The target was a bacterial DUF2277 domain-containing protein: MCRNIKKLRRPESRPSNEDLHDAARQFVRKVSGYREPSKANREAFERAVSDIATATRTLFDNLAVR

The starting antibody Fv, numbered sequentially along each chain, was: VH: EVQLVESGGGLVQPGGSLRLSCAASGYSISTYGIHWVRQAPGKGLEWIGGIDTKNSIIIFSPKFKGRFTISADTSKNTAYLQMNSLRAEDTAVYYCARAWSPLIFDYWGQGTLVTVSS VL: DIQMTQSPSSLSASVGDRVTITCRASSSDLYGFLHWYQQKPGKAPKLLIYSDSYLRSGVPSRFSGSRSGTDFTLTISSLQPEDFATYYCQQSSIGATFGQGTKVEIK

Backbone model:
């Protein structure tokens, strides 16, 4: 079963930081092919998750909310 | 190996100015941002701001916007903190730090002391 | 504008003790944005734990981080003499804010 990345945009609220990190992790898992990275690759994997979560937060902070 | 070395600290009178330098080695400052964090004697850590030279982004803690400016010279692999209108409360050790990911600081310099006193 | 409150502000413990330091955030929305640093006297801070619970490369496995709600915890499972230091939490969600620090003294 392929797990799709969940849409986070909601009409009345911004997604939580947990939502952002969960989505970022799912994306990094899919594109890297790692469910869990090896110890040697852990920091590269987690940096990617952190960078993507932060960028996605910036997106939602700057969207016009109605 | 990654190293950051601050310089330019010293004694300055209230109202004066100082420019601090952060010389990086072992990596290019075009790949990881450089941030400034200070620590007053016997006190905790306080983030000032930082620069991402790849994307030409400078960010500041609201407390320091206006009196302090941040710049970098990628050809010298060096970031700068310009401090103006200094006050006694600006007395601190000033660190530069590398941002491994936004606002996560993995390498720090040893700091440079700035003393603002008459 | 996020406040980080550490407790305790200081502690004394013996080698081998389990030590727990708590960092409480004024916001419930810091998941993945809380980091821990160690600072020894006269030295720069050193990153221990990033993104709540991930150990920085080269940091001993006796250090761990966890989150429960707005409470973030740094644990040293078996305190060593070299762990004498001040520990800071730092949030990275809205700018960077450090906790006040927790000084750990070895008896």
């Amino acid at each position: 079963m392929c797990r799709n990345i969940k849409k986070l945009r909601r009409p009345e609220s911004r997604p939580s930081n947990e939502d952002l990190h969960d989505a970022a992790r799912q994306f990094v898992r899919k594109v890297s092919g790692y469910r869990e990275p090896s110890k040697a690759n852990r920091e590269a994997f987690e940096r990617a998750v952190s960078d993507i979560a932060t960028a996605t937060r910036t997106l939602f902070d700057n969207l016009a909310v109605r | 190996e990654v190293q950051l070395v601050e310089s330019g600290g010293g004694l300055v009178q209230p109202g004066g100015s100082l420019r601090l330098s952060c010389a990086a080695s072992g990596y290019s400052i075009s790949t990881y941002g450089i941030h400034w964090v200070r620590q007053a004697p016997g006190k905790g850590l306080e983030w000032i701001g930082g620069i991402d030279t790849k994307n030409s982004i400078i960010i500041f803690s609201p407390k320091f916007k206006g009196r302090f400016t941040i710049s970098a010279d990628t050809s010298k692999n060096t970031a700068y903190l310009q401090m103006n209108s200094l006050r006694a409360e600006d007395t601190a050790v000033y660190y530069c730090a590398r941002a491994w990911s936004p606002l996560i600081f993995d390498y720090w310099g040893q700091g440079t002391l700035v003393t603002v006193s008459s | 504008d996020i406040q980080m409150t550490q407790s305790p502000s200081s502690l004394s413990a013996s080698v081998g003790d389990r030590v727990t330091i708590t960092c409480r955030a004024s916001s419930s929305d810091l998941y993945g944005f809380l980091h821990w640093y160690q600072q020894k006297p006269g030295k720069a801070p050193k990153l221990l734990i990033y993104s709540d619970s991930y150990l920085r490369s080269g940091v001993p496995s006796r250090f761990s981080g966890s989150r429960s709600g707005t409470d973030f915890t740094l644990t040293i499972s078996s305190l060593q003499p070299e762990d004498f230091a001040t520990y800071y939490c730092q949030q990275s969600s809205i700018g960077a804010t450090f906790g006040q620090g927790t000084k750990v003294e070895i008896k």

All structures and effects described here are model-based predictions, and none was tested experimentally.

## Mutant 1

Following heavy Y32->F / light F33->W, the target was predicted to be bound worse than by the starting sequence, which remained the parent. Without its hydroxyl, heavy F32 still lay against target R47 but could not hydrogen bond to it. Light W33 kept its contacts with target N17 and H21 and reached A53 and T54. However, two hydrogen bonds disappeared, from light Y31 to target H21 and from light S93 to target R57, suggesting that the larger ring disturbed its neighbours.

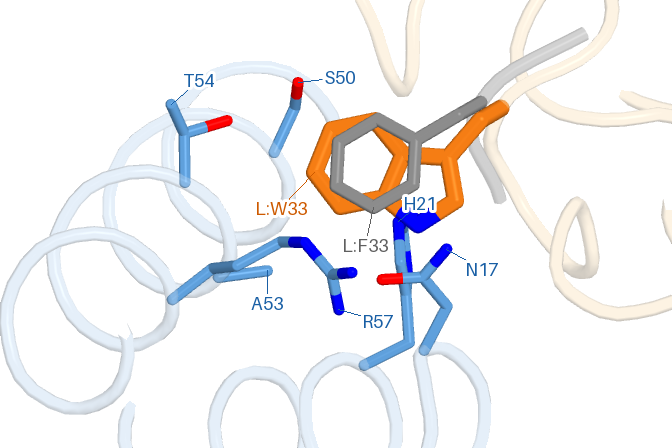
Light F33->W is shown near target N17, H21, A53 and T54, with the old side chain gray, the new one orange and target residues blue. In every panel, a dashed line is a polar contact in that particular model; the text goes by what most predictions agree on, which may be fewer bonds.

## Mutant 2

When heavy S101->G / light L30->I / light S51->G / light I94->Y was applied, predicted binding weakened sharply, and the changes were discarded. The model could not place this mutant reliably. Heavy S101 had hydrogen bonded to target S50 and D51, whereas the three light residues had only grazed the target, so removing the heavy serine's hydroxyl was a plausible cause.

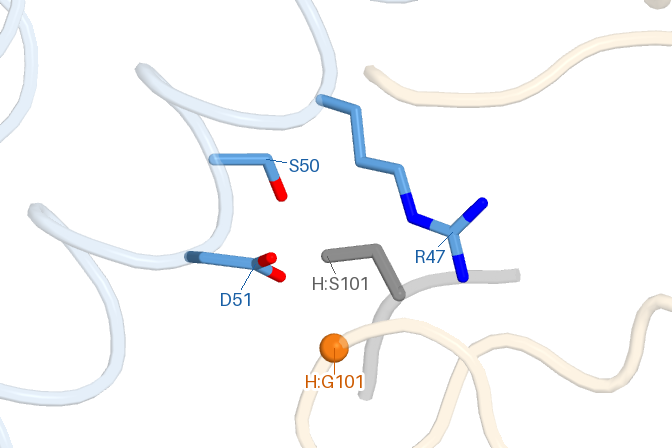
Heavy S101->G is shown with target R47, S50 and D51.

## Mutant 3

With heavy K54->Y / light Y54->F, computed binding was essentially unaffected, and the parent sequence stayed. Heavy position 54 made no lasting target contact with either side chain. Light F54 gave up a hydrogen bond to target R25 but still rested against R42 and E46, suggesting that the hydroxyl was dispensable.

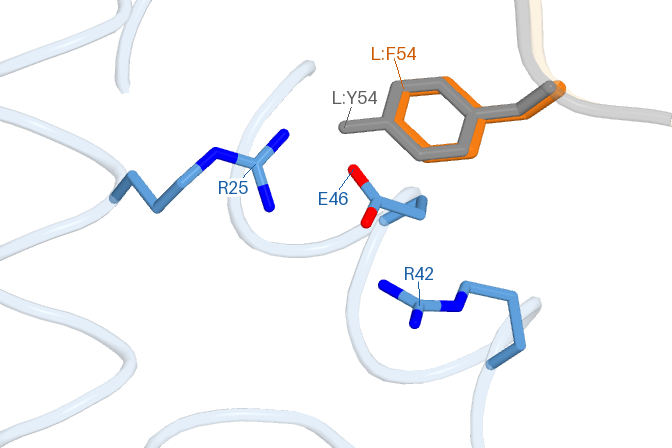
Light Y54->F is shown with target R25, R42 and E46.

## Mutant 4

The heavy Y32->M / heavy K54->Y / heavy P102->Y / light Y54->F mutant was predicted to bind more tightly than the parent sequence and replaced it. Both position 54 changes behaved as in mutant 3, so the gain probably involved heavy M32, heavy Y102 or both. M32 lay against target R47 without the former hydrogen bond, which was therefore not essential. Y102 contacted target T54, as proline had. The new side chains may have fitted better, but the contacts alone did not explain the gain.

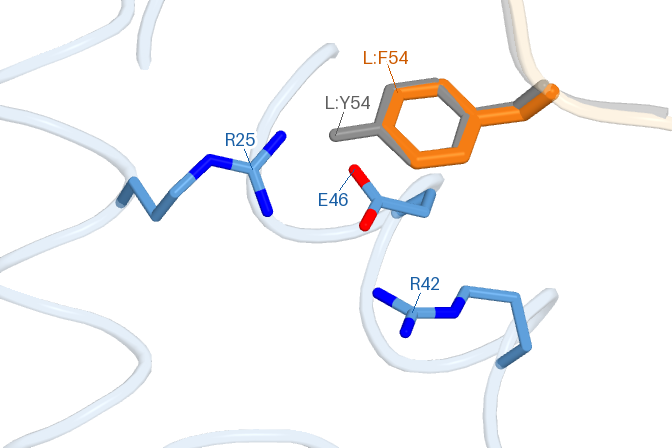
Light Y54->F is shown beside target R25, R42 and E46.

## Mutant 5

For this binder, light S93->Y / light I94->R helped predicted binding, and both changes were carried forward. Light Y93 exchanged serine's hydrogen bonds to target N17 and R57 for packing against both, while keeping a backbone hydrogen bond to R57. Where isoleucine had made no stable contact, light R94 formed a salt bridge with target D61, although it also approached the positively charged R14 and R57. The broad ring, the charge pair or both apparently outweighed that repulsion and the loss of contact between light F54 and target R42.

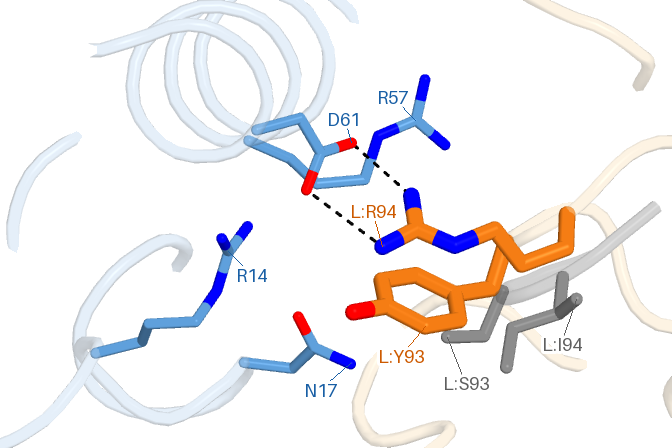
Light S93->Y / light I94->R is shown with target R14, N17, R57 and D61.

## Mutant 6

The light D29->N / light G32->S / light F54->I / light Y93->K mutant was dropped, with far worse predicted binding than the parent sequence. No dependable bound structure emerged. In the parent, light D29 had hydrogen bonded to target N17, light G32 had brushed target H21, and light F54 had contacted target E46. Replacing the light Y93 ring with lysine may have put an unfavourable positive charge beside target R57.

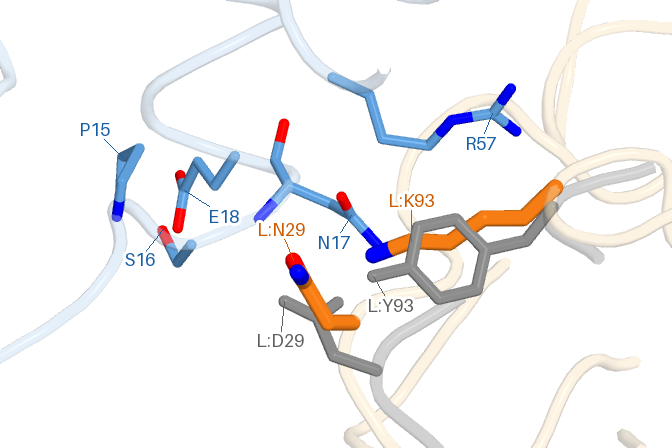
Light Y93->K / light D29->N is overlaid on the parent's pose near target S16, N17, E18 and R57.

## Mutant 7

Following light F33->L / light R56->E, the target was expected to be bound far worse than by the parent sequence, which was retained. The mutant's placement was uncertain. Light R56 had formed a salt bridge with target E43, so glutamate probably turned attraction into repulsion. Leucine also removed the ring that had rested on target N17 and H21.

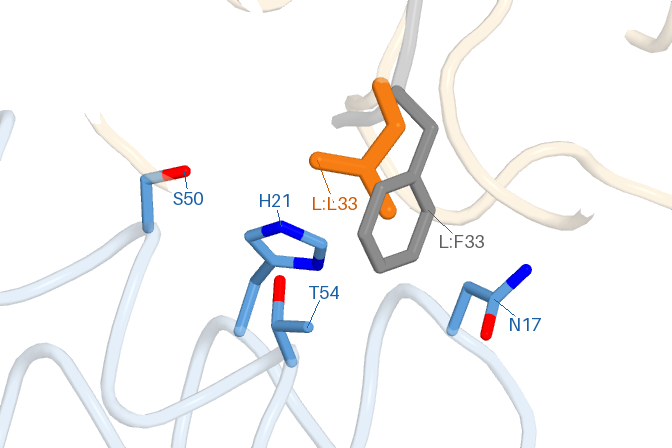
Light F33->L is overlaid on the parent's pose near target N17, H21, S50 and T54.

## Mutant 8

When light F54->I / light Y93->W was applied, modelled binding weakened, and neither change was kept. Light I54 still touched target E46, and light W93 preserved tyrosine's contacts with target N17 and R57 while adding R14. Nearby, light R56 lost its packing against target E43. That may have offset the extra contact, although neither change could be blamed individually.

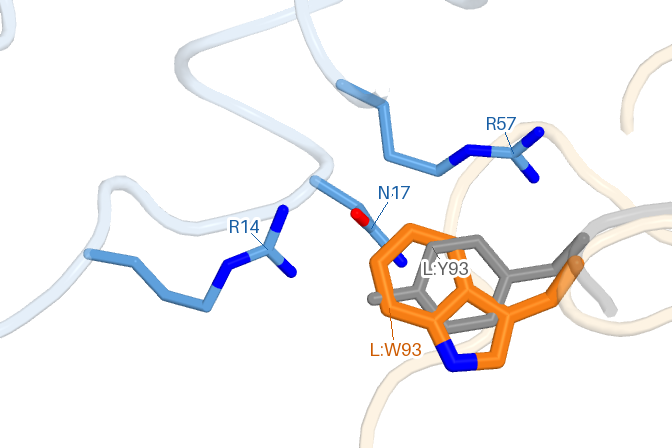
Light Y93->W is shown with target R14, N17 and R57.

## Mutant 9

With light Y50->E / light Y93->H, predicted binding suffered greatly, so the parent sequence stayed. The model found no convincing arrangement for the complex. Light Y50, a framework residue, had lain against target E43 and E46, where another carboxylate would probably be repelled. Histidine also offered a smaller ring to target N17 and R57.

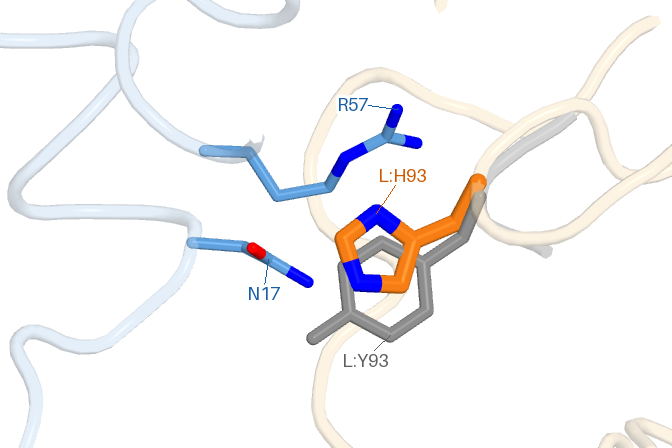
Light Y93->H is overlaid on the parent's pose beside target N17 and R57.

## Mutant 10

The light G32->Q / light R56->S mutant was computed to bind much more loosely than the parent sequence and was set aside. Light Q32 pressed against target H21, which glycine had only skimmed. Light S56 scarcely reached target E43, losing arginine's salt bridge and packing. That loss, or strain from replacing a flexible glycine, could have explained the decline.

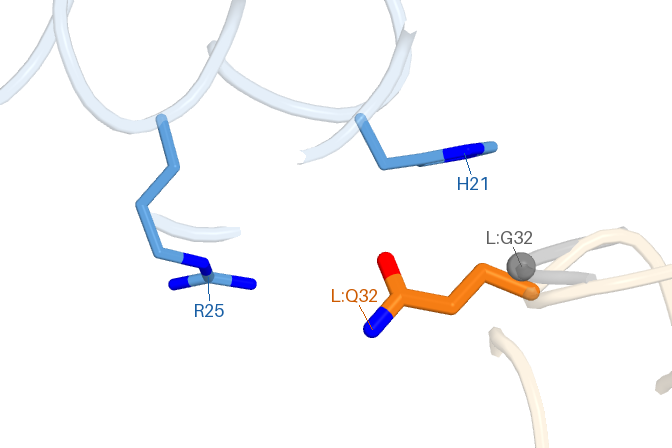
Light G32->Q is shown with target H21 and R25.

## Mutant 11

For this binder, light F33->L / light F54->L / light R56->Y / light Y93->L severely hindered predicted binding and was rejected. No reliable complex was obtained. Leucines replaced the flat rings facing target N17, H21, E46 and R57, and tyrosine could not form the salt bridge to target E43. Hydrophobic character alone seemed insufficient to replace those shapes and that charge.

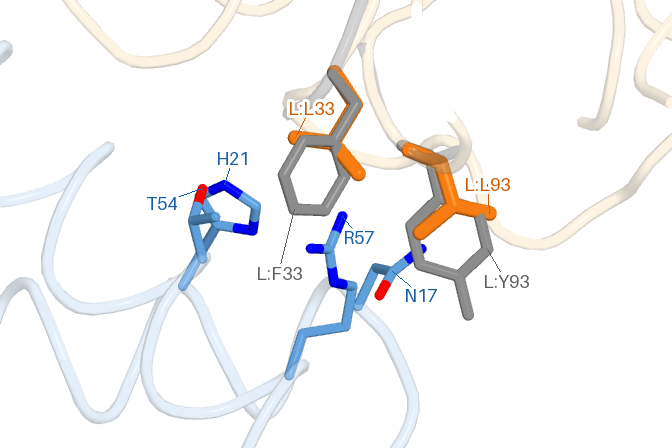
Light Y93->L / light F33->L is overlaid on the parent's pose near target N17, H21, T54 and R57.

## Mutant 12

The heavy Y102->L / light Y31->V / light F54->Y / light S57->G mutant was dropped, as it was predicted to bind far worse than the parent sequence. Its new contacts could not be established. Light Y31 had spanned target N17, E18 and H21, which the short valine probably could not do. Contacts from heavy Y102 to target T54 and from light S57 to target E43 were also at risk. Restoring light Y54 seemed a less likely cause, given mutant 3.

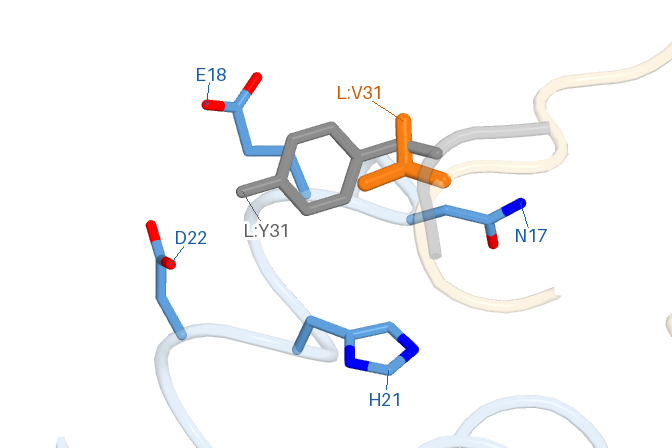
Light Y31->V is shown with target N17, E18, H21 and D22.

## Mutant 13

Following heavy Y102->L / light L30->Y / light G32->I / light S57->T, predicted binding fell far below that of the parent sequence, which was kept. The bound geometry was unresolved. Light L30 and G32 had only grazed target N17 and H21, respectively, and bulkier residues may have distorted their loop. The other changes could have disturbed packing on target T54 or the backbone hydrogen bond to target E43.

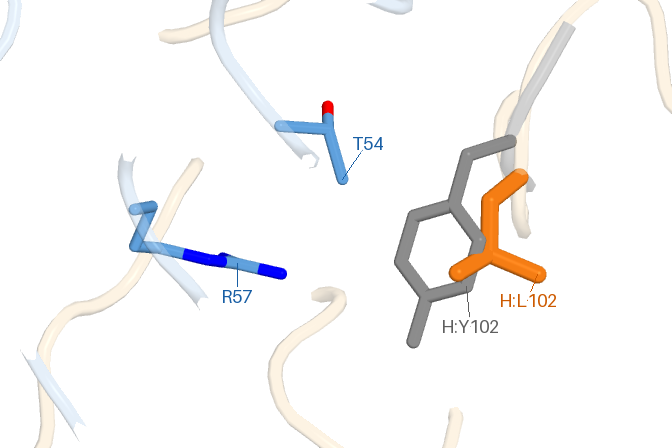
Heavy Y102->L is shown with target T54 and R57.

## Mutant 14

When light F33->Y / light R56->Y was applied, computed binding weakened greatly, and the parent sequence stood. Light Y33 retained contact with target N17 and H21 and gained a hydrogen bond to T54, while light R94 no longer sat close to target R14 and R57. Despite these apparent benefits, light Y56 touched target E43 without a salt bridge, again suggesting that the charge pair mattered.

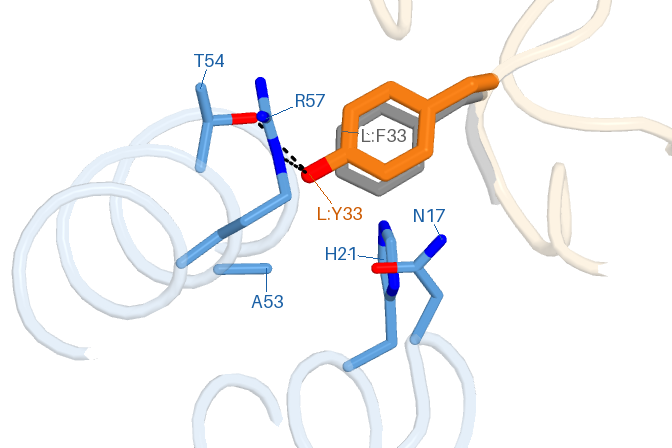
Light F33->Y is shown with target N17, H21 and T54.

## Mutant 15

With heavy A99->G / heavy Y102->H, predicted binding improved over the parent sequence, and both changes were kept. Heavy position 99 had no persistent target contact before or after, and heavy H102 rested on target T54 as tyrosine had. Glycine may have relaxed the loop, or histidine may have suited the polar surroundings, but the contacts did not reveal why.

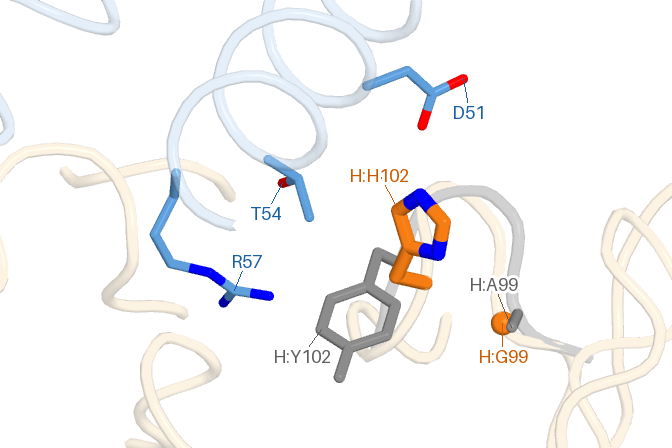
Heavy A99->G / heavy Y102->H is shown with target D51, T54 and R57.

## The resulting design

Mutant 15 was the best overall, with far better predicted binding than the start and a moderately confident interface. It carried heavy Y32->M / K54->Y / A99->G / P102->H and light Y54->F / S93->Y / I94->R.

Its sequence was: VH: EVQLVESGGGLVQPGGSLRLSCAASGYSISTMGIHWVRQAPGKGLEWIGGIDTYNSIIIFSPKFKGRFTISADTSKNTAYLQMNSLRAEDTAVYYCARGWSHLIFDYWGQGTLVTVSS VL: DIQMTQSPSSLSASVGDRVTITCRASSSDLYGFLHWYQQKPGKAPKLLIYSDSFLRSGVPSRFSGSRSGTDFTLTISSLQPEDFATYYCQQSYRGATFGQGTKVEIK

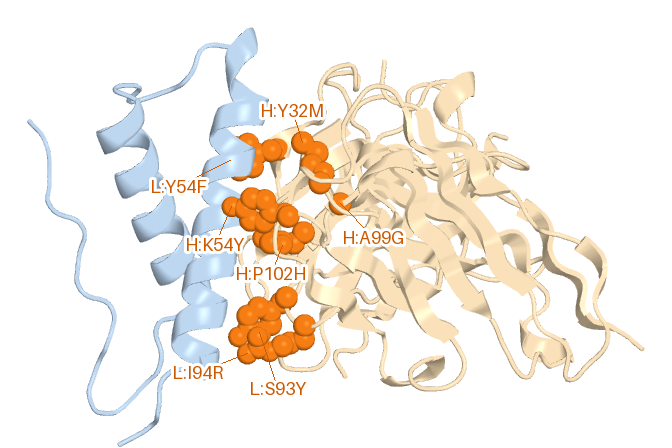
The whole final complex is shown with the target pale blue, the binder pale orange and side chains that differ from the start as orange spheres.

## What the predictions favoured

At the target's acidic E43 and E46, the predictions favoured a positive light R56, aromatic rings at light 50 and 54, and a backbone hydrogen bond from light S57. Around target N17 and H21, they favoured hydrogen bonding by light D29 and the rings of light Y31 and F33, with glycine between them. Light Y93 against target N17 and R57 was favoured together with light R94 reaching target D61. On the heavy chain, M32 and W100 packed against target R47, the small polar S101 bonded to target S50 and D51, and H102 covered target T54.

The predictions argued against removing the charge at light 56, placing acids beside target E43 and E46, enlarging light G32 or F33, and exchanging interface rings for aliphatic side chains. These preferences were inferred from grouped changes, and an added contact did not by itself ensure better predicted binding.